# Shaping a minibinder against a plasmid stabilization protein

The surface this binder covers runs across the target's first strand and the two helices that follow it. It has a hydrophobic middle, with glutamines on one helix and a good supply of arginines and lysines around the edges. The target is a plasmid stabilization protein from Pseudomonadota, and the 92-residue minibinder meets it with four strands and their loops. Every structure and binding outcome here is computed, not measured.

Target sequence: MSRLIWTPAALQDVQRLYRFLAERNKDAAQHAIKAIRGGVKILADHPEAGRPVGEMAPEYREWLIDFGESGYVALYRYDGKTALIVAVRHQREASHSETFNEH

Starting binder: DVLFLDIDFGEDDDDGEKYLNIFLNVADDDDDDLVAIVNAFAELRPDGTASAEIFTSSDADENDDDVSPKTRRKIRRIVRRAFRLFRRLARR

Predicted structure:
Amino acid sequence: MSRLIWTPAALQDVQRLYRFLAERNKDAAQHAIKAIRGGVKILADHPEAGRPVGEMAPEYREWLIDFGESGYVALYRYDGKTALIVAVRHQREASHSETFNEH
Amino acid sequence: DVLFLDIDFGEDDDDGEKYLNIFLNVADDDDDDLVAIVNAFAELRPDGTASAEIFTSSDADENDDDVSPKTRRKIRRIVRRAFRLFRRLARR
Repeated sequence: MSRLIWTPAALQDVQRLYRFLAERNKDAAQHAIKAIRGGVKILADHPEAGRPVGEMAPEYREWLIDFGESGYVALYRYDGKTALIVAVRHQREASHSETFNEH
Repeated sequence: DVLFLDIDFGEDDDDGEKYLNIFLNVADDDDDDLVAIVNAFAELRPDGTASAEIFTSSDADENDDDVSPKTRRKIRRIVRRAFRLFRRLARR
């Protein structure tokens, strides 16, 4: 079982996603945050389940989390021991490679 | 003022390290506005040494003042209590 850790930036992304949805439906927002947390848990057992991101270093992967008619995407890196969640976006947002590189 | 608390145990089969992983959502007492999301992670190594780290959504913004000192103390108490239980269970 690998270590599963969140960066502060990834946690802030989740808080942002919660707040956006909570303006319209707090119950849906609470379910979304649980879905995001629950959806990444498999990465502790299967850290290579995500898909590589072609524009990024080879240890970076994306993992899709279904939620309703859409979903969320977690960007993480795996170094052989730790799956580190570095960003989370709604799938309708710009890709993590574009957002990450704009830093 | 806790909206969601998830606690997981883990173990590295190769080196026998044990992990505690906490995911915690903290809300304002009055309006349930989400003020922080916390990941707390602890490890216990076979030699009996331990470490713990706490990561918060507010740490991503240097000027973030959404989390009061009182709320930070509450988070620390919850995490510390979970770590104490973890150490007891991991020893037996």

Each design applies one or two changes to the best binder so far, which I'll call the parent, and is compared with it. Changes carry forward only when the prediction improves.

## The charged rim and the sheet beside it

The model says D8R weakens the interface, so the starting binder remains the parent. On the binder's first strand, D8 forms salt bridges with target R37 and K41. Arginine gives up both and merely rests against K41. The likely problem is that a positive side chain now sits where an acid complemented two positive neighbors.

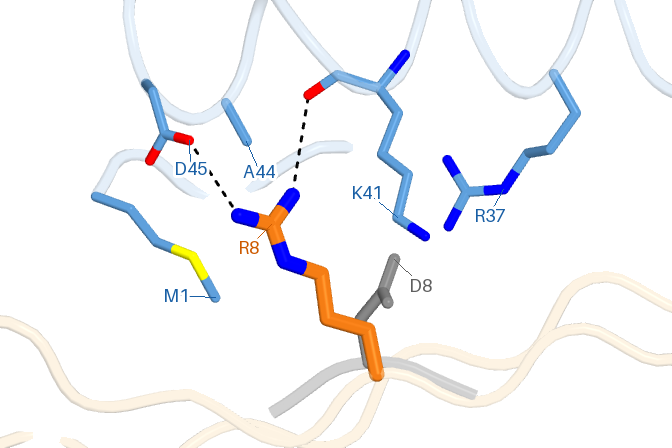
D8R near target R37 and K41, with the old side chain in gray, the new one in orange and target residues in blue. Here and below, any dashes link polar atoms that lie close in one sampled model; the text follows the consensus of the predictions, so the two can differ.

Engineered into the parent, D15E leaves predicted binding about the same and is not kept. Binder D15, in a loop, only grazes target K81, and glutamate finds no lasting partner. The charge is conserved, and there seems to be little contact to lose.

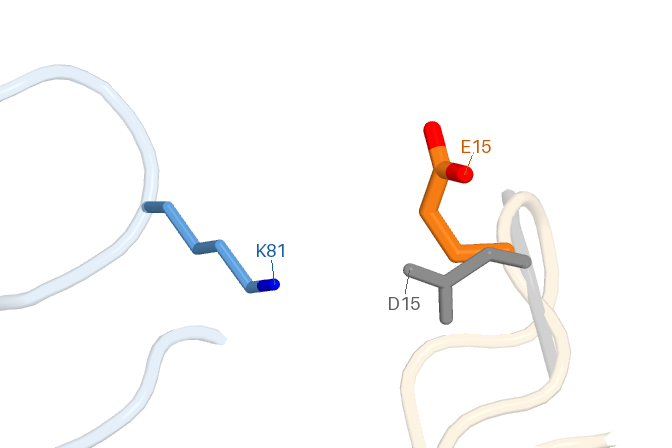
The binder's D15E change beside target K81.

Now, when it comes to F4W with F41E, predicted binding gets worse. On the binder's first strand, tryptophan keeps the contacts F4 makes with target K34 and R37 and adds I33. On its third, glutamate trades F41's packing against target R3 and I5 for a salt bridge with R3. A few contacts appear elsewhere, including a hydrogen bond from binder N21 to target R37. Uncovering the hydrophobic target I5 could outweigh these gains, but the design doesn't separate the two changes.

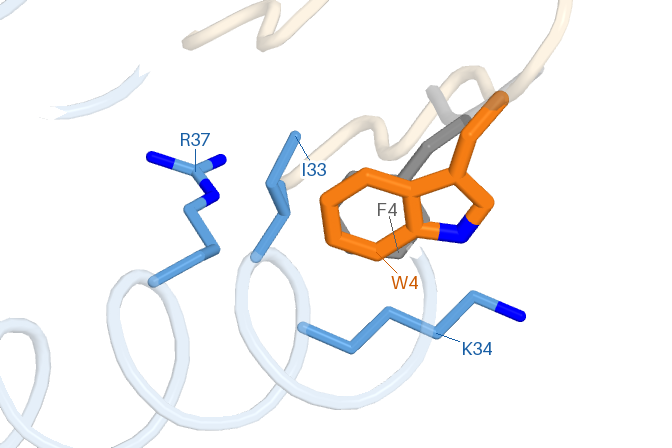
F4W on the binder, with target I33, K34 and R37.

Here's the deal with the N25M and F41E variant: it is predicted to bind worse. Binder N25, on the second strand, lies against target I33, and methionine extends that contact to Y18. Binder E41 again pairs with target R3 and lets go of I5, while the backbone of binder L34 loses its hydrogen bond to target Q15. F41E is common to both setbacks, which makes the missing ring the natural suspect, though that change is never tested alone.

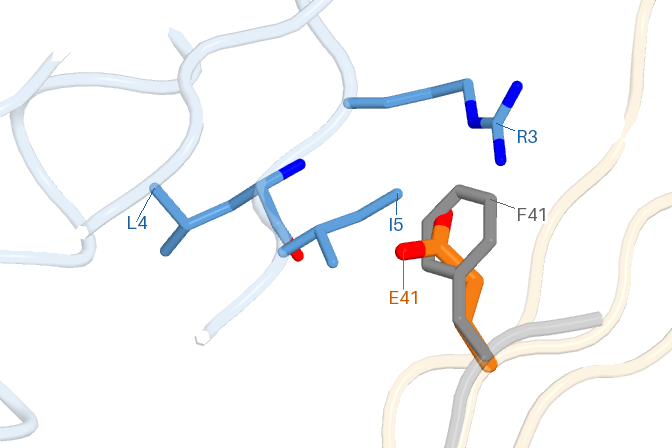
F41E on the binder, with target R3, L4 and I5.

Model output for N21E: essentially unaltered binding, so the parent stays. The binder's second-strand asparagine hydrogen-bonds to the backbone of target L4, whereas glutamate forms a salt bridge with target R37. It looks like an even exchange of polar interactions.

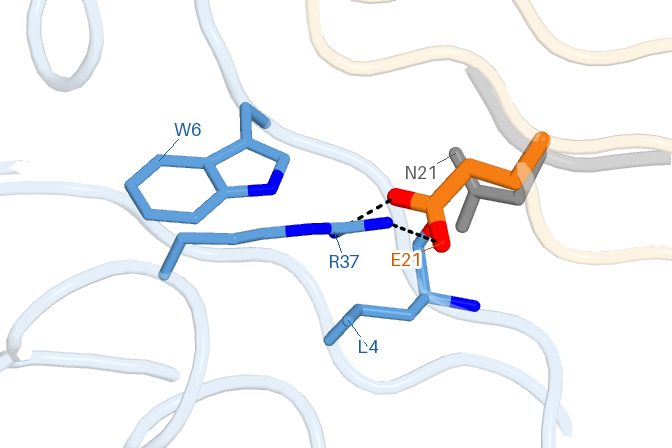
The binder's N21E change among target L4, W6 and R37.

The model suggests that D15L with Y19W leaves affinity about where it was, and neither carries forward. Leucine in the binder's loop makes no consistent contact. On the second strand, Y19 leans on target R3, and the larger tryptophan spreads over M1 and S2 as well. Chain ends are often mobile, which may be why covering this one brings no clear benefit.

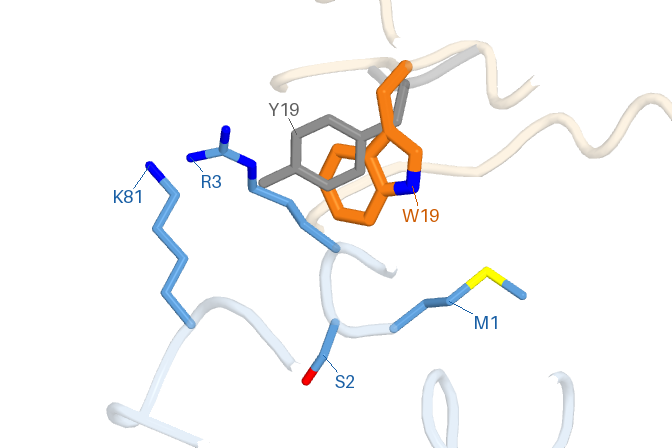
Y19W on the binder, with target M1, S2, R3 and K81.

According to the model, F9V leaves the interface about as strong as before, so it is set aside. Binder F9, on the first strand, only brushes target M1, and the smaller valine has no regular contact with the target. The ring apparently contributes little to this interface.

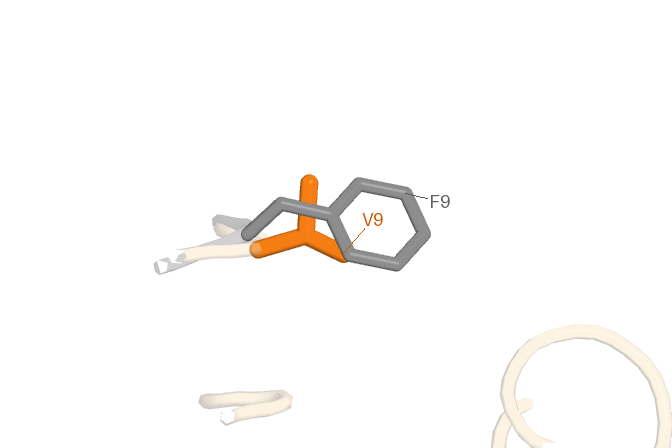
The binder's F9V change, with no target residue near enough to draw.

Built into the parent, N25D and E43K loosen predicted binding a great deal. Binder position 25 leaves target I33 for a salt bridge with R37, while binder D8 loses its own bridge to that arginine. On the binder's third strand, E43 normally pairs with target R3, and lysine puts a positive charge next to it instead. That repulsion is a plausible cause, but competition between binder acids for target R37 could also contribute.

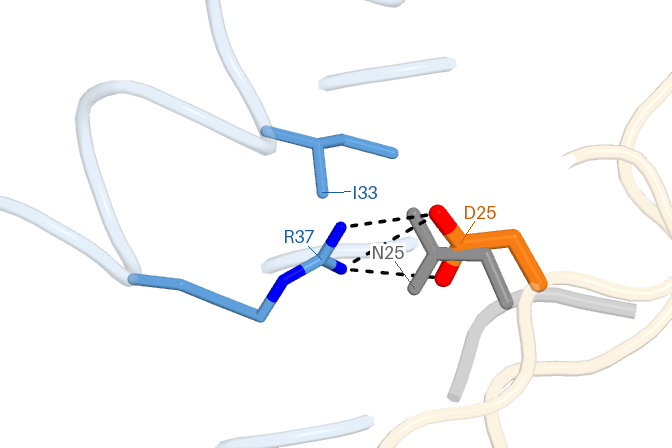
N25D on the binder, with target I33 and R37.

## The target's first helix and the binder's strands

As for S57M, predicted binding gets far worse. Binder S57 sits in a loop just past the fourth strand, where it tucks against target L11 and Q12 and hydrogen-bonds to Q15. With methionine, the model cannot place the binder reliably, so there are no new contacts to interpret. A long, nonpolar side chain may simply fit poorly where serine makes a close polar contact.

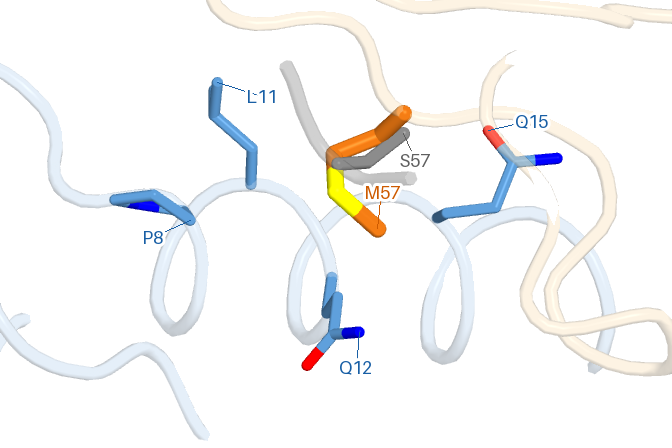
S57M on the binder, with target P8, L11, Q12 and Q15.

So here's the deal with T56G plus S57D: this design is expected to bind far worse. Binder position 56, on the fourth strand, skims target P8 and L11 both before and after. Aspartate at 57 holds none of serine's contacts, the backbone of binder L34 loses its hydrogen bonds to target Q15 and R19, and binder D59 comes off target P8. A charge beside target L11 may be costly, and glycine may loosen the strand, but their effects can't be told apart here.

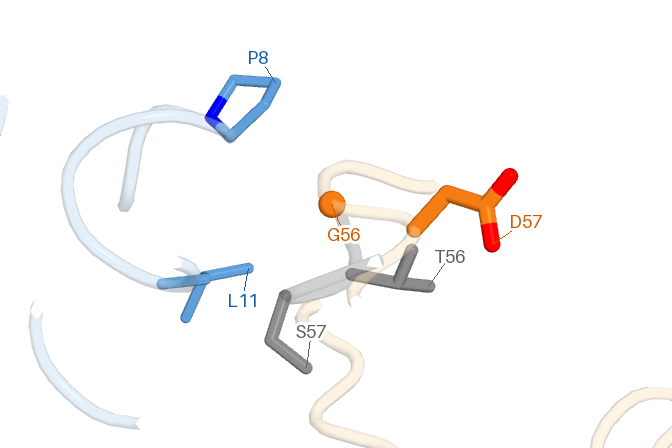
T56G and S57D near target P8 and L11, with the old binder laid onto the new pose.

Model output for S57Q: severely impaired binding. Glutamine still touches target Q12 and hydrogen-bonds to Q15, but it no longer sits against L11. Elsewhere, the backbone of binder L34 and V35 loses its hydrogen bonds to the same helix. Reaching target Q15 is evidently not enough, and the longer side chain may disturb how the binder seats.

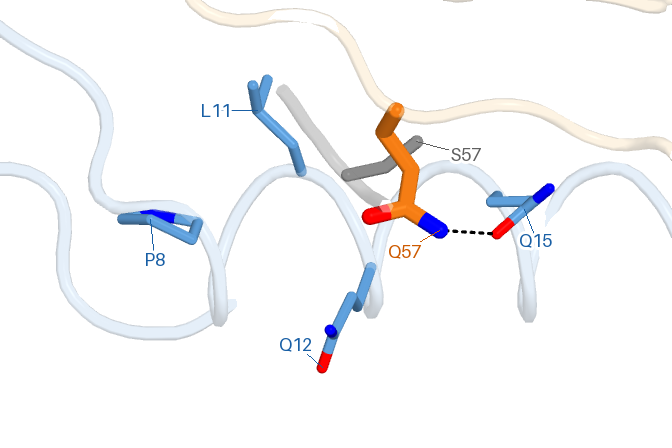
S57Q on the binder, with target P8, L11, Q12 and Q15.

The model suggests that L3Q leaves affinity roughly unchanged, so leucine stays. At the start of the binder's first strand, L3 has only glancing contact with target Y18 and Q30, and glutamine settles on neither. Binder F23 picks up target L11, with no evident net benefit.

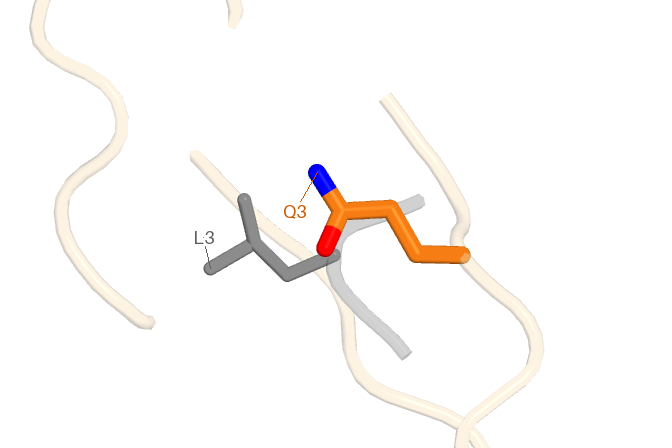
L3Q with the old binder laid onto the new pose and no target residue close enough to draw.

The model says N39V leaves interface strength about the same, and the change is not kept. On the binder's third strand, N39 lies against target W6 and L11 and hydrogen-bonds to the W6 backbone. Valine has no polar side-chain group and retains only the L11 contact. The binder also adopts a different pose, so this doesn't show that the hydrogen bond is dispensable in the original arrangement.

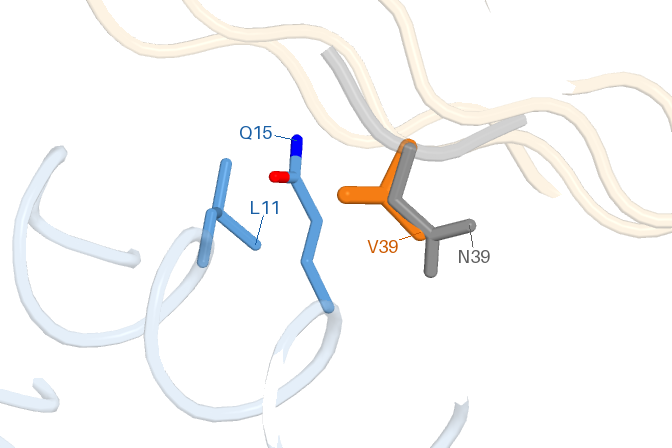
N39V near target L11 and Q15, with the old binder superimposed on the new pose.

Engineered into the parent, S57L and D59V loosen predicted binding sharply. Leucine touches target Q12 but loses both L11 and the hydrogen bond to Q15. In the same binder loop, position 59 swaps its contact with target P8 for a backbone hydrogen bond to R19. Binder L34 and V35 lose backbone bonds to target R19 and Q15, respectively, and binder D8 releases target R37, although binder D12 gains a salt bridge with target K81. The single changes at 57 cast suspicion on leucine without clearing valine.

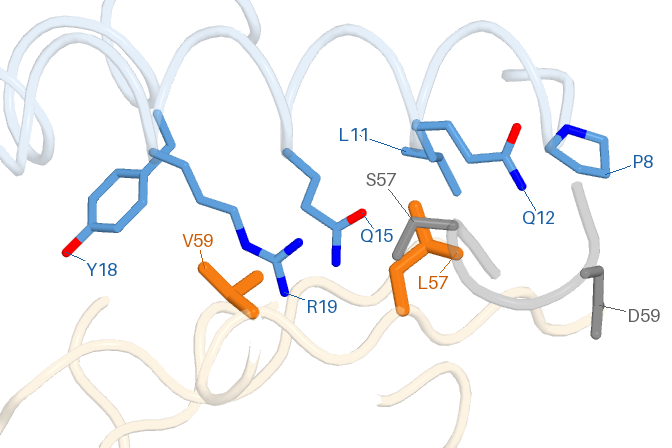
The binder's S57L and D59V changes, with target P8, L11, Q12, Q15, Y18 and R19.

Now, when it comes to F4L, predicted binding stays about where it was, and the parent stands. Binder F4 rests on target K34 and R37, whereas leucine makes no persistent contact. That packing appears to add little, a reminder that a contact can be present without being important.

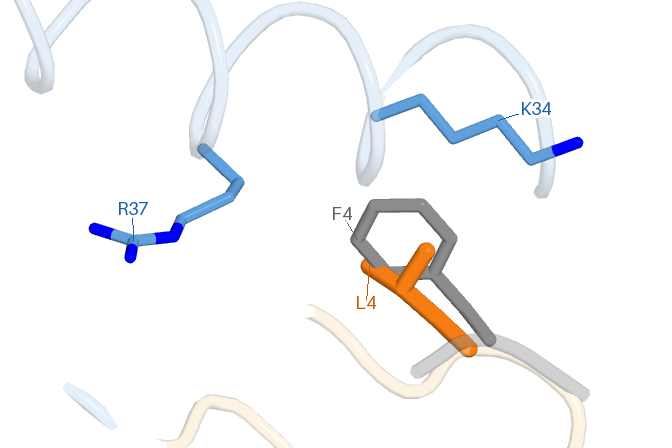
F4L on the binder, with target K34 and R37.

Here's the deal with Y19D plus F23D: the design is predicted to bind far worse. Both changes remove rings from the binder's second strand. Position 19 comes off target R3 and hardly reaches M1, while position 23 loses target W6 but stays against R37 and forms a salt bridge with it. Existing bridges from binder D6 to target R37 and from binder E17 to target K81 disappear. Extra acid seems a poor substitute for aromatic packing, even on a basic surface, though neither change can be singled out.

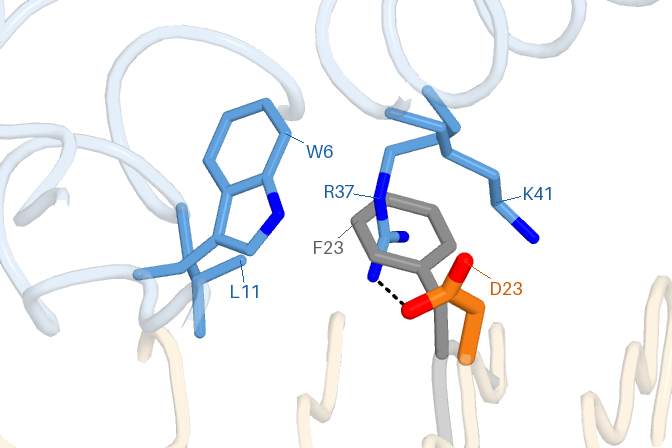
F23D on the binder, with target W6, L11, R37 and K41.

Model output for S57N: improved binding, making this design the new parent. Like serine, asparagine nestles against target L11 and Q12 and hydrogen-bonds to Q15. Binder L3 now settles on target Y18 and Q30, and the backbone of binder D32 bonds to Y18. In exchange, binder L34 loses its packing against target Q15 and its backbone bond to R19, and binder V35 loses its backbone bond to Q15.

Some of those losses also occur in much poorer designs, so they can't alone explain the outcomes at 57. A better reading is that the site suits a compact, neutral, polar residue. Asparagine has glutamine's amide on a shorter arm and roughly aspartate's shape without the charge.

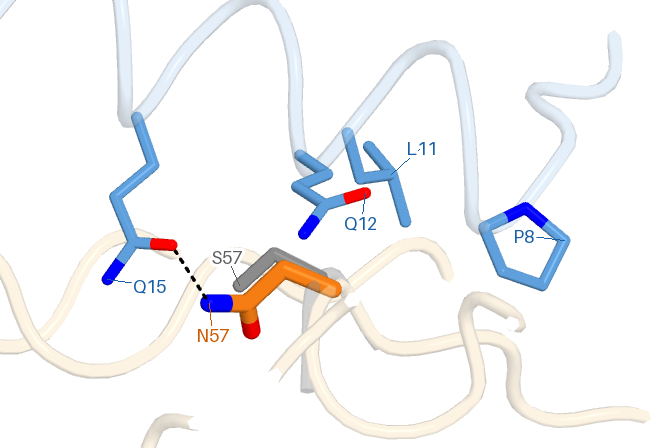
S57N on the binder, with target P8, L11, Q12 and Q15.

The model suggests that E17D with I37V leaves affinity higher than before, and both join S57N in the parent. On the binder's second strand, the shorter acid keeps the salt bridge with target K81, and binder Y19 gains a hydrogen bond to that lysine. On the third strand, I37 contacts target L11 and Q15 in the S57N design, while valine touches V14 too. A smaller side chain may let the sheet sit more snugly against the helix, but either change could be responsible for the gain.

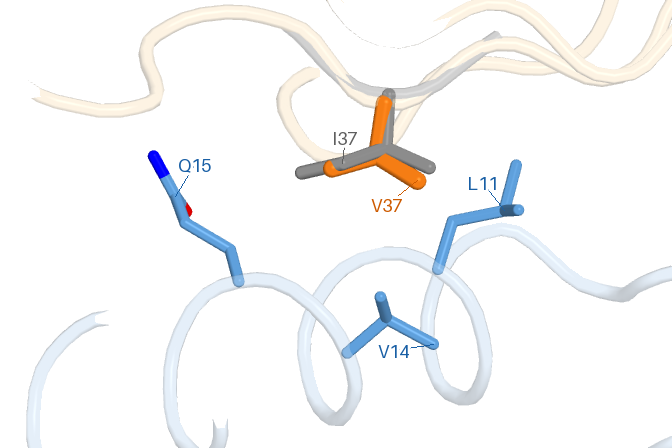
I37V on the binder, with target L11, V14 and Q15.

The model says N25L with L34N leaves the interface about as strong as the parent's, so neither is kept. Leucine at binder position 25 adds target Y18 to the existing I33 contact. Asparagine at loop position 34 gives up the packing against target Q15 and Y18, along with the backbone bond to Q15, which it now only grazes. Binder V35 regains its backbone bond to target Q15, binder F23 reaches target I33, and binder D33 switches its salt bridge from target R19 to K26. The gains and losses plausibly cancel.

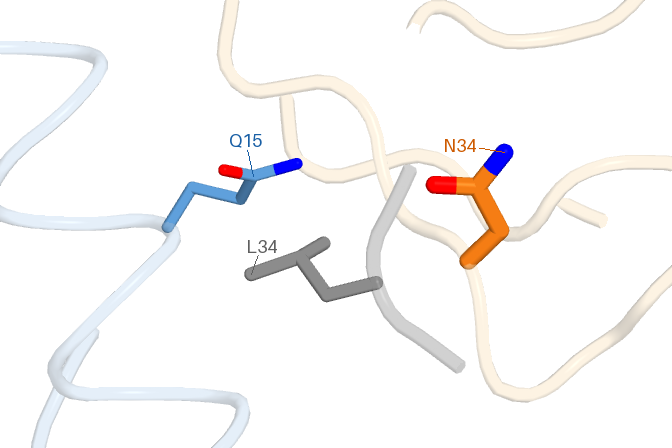
L34N near target Q15, with the old binder laid onto the new pose.

## The interface as a whole

The best design overall carries E17D, I37V and S57N. It is predicted to bind far better than the starting binder, and the model is confident in its interface.

Best binder: DVLFLDIDFGEDDDDGDKYLNIFLNVADDDDDDLVAVVNAFAELRPDGTASAEIFTNSDADENDDDVSPKTRRKIRRIVRRAFRLFRRLARR

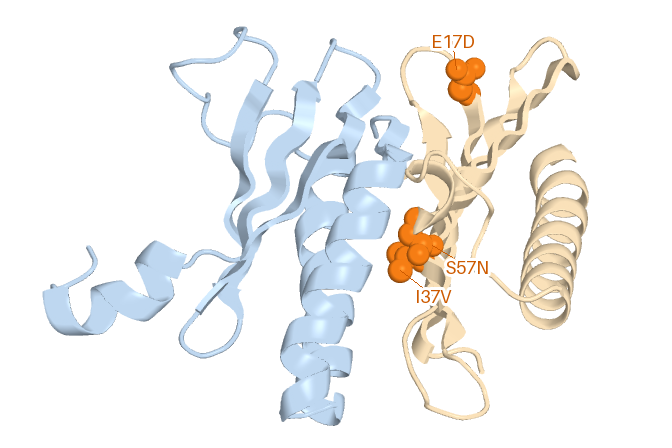
The whole complex, with the target in pale blue, the binder in pale orange and the side chains that differ from the start as orange spheres.

The predictions favor a sheet that covers the target's hydrophobic middle with nonpolar side chains. Binder F23 lies on target W6 and L11, binder V37 on target L11 and V14, and binder F41 and F55 on target I5, with binder Y19 against target R3. Binder N21 and N39 add hydrogen bonds to the target's strand backbone, although each tolerates the one substitution tried.

Around that middle, the favored design sets acids opposite basic residues: binder D6 and D8 face target R37 and K41, binder D12, D15 and D17 face target K81, and binder E43 faces target R3. The clearest preference is at binder position 57, where the predictions favor a small, uncharged hydrogen-bonding residue that reaches target L11, Q12 and Q15 together, with asparagine ahead of serine.

The predictions argue against a long side chain at binder position 57 or a positive charge at 8. With less certainty, because the changes come in pairs, they also disfavor leucine or aspartate at 57, lysine at 43, and acids in place of the rings at 19, 23 and 41. On this target they reward keeping the aromatic cover and charge pairing while making small adjustments to the fit.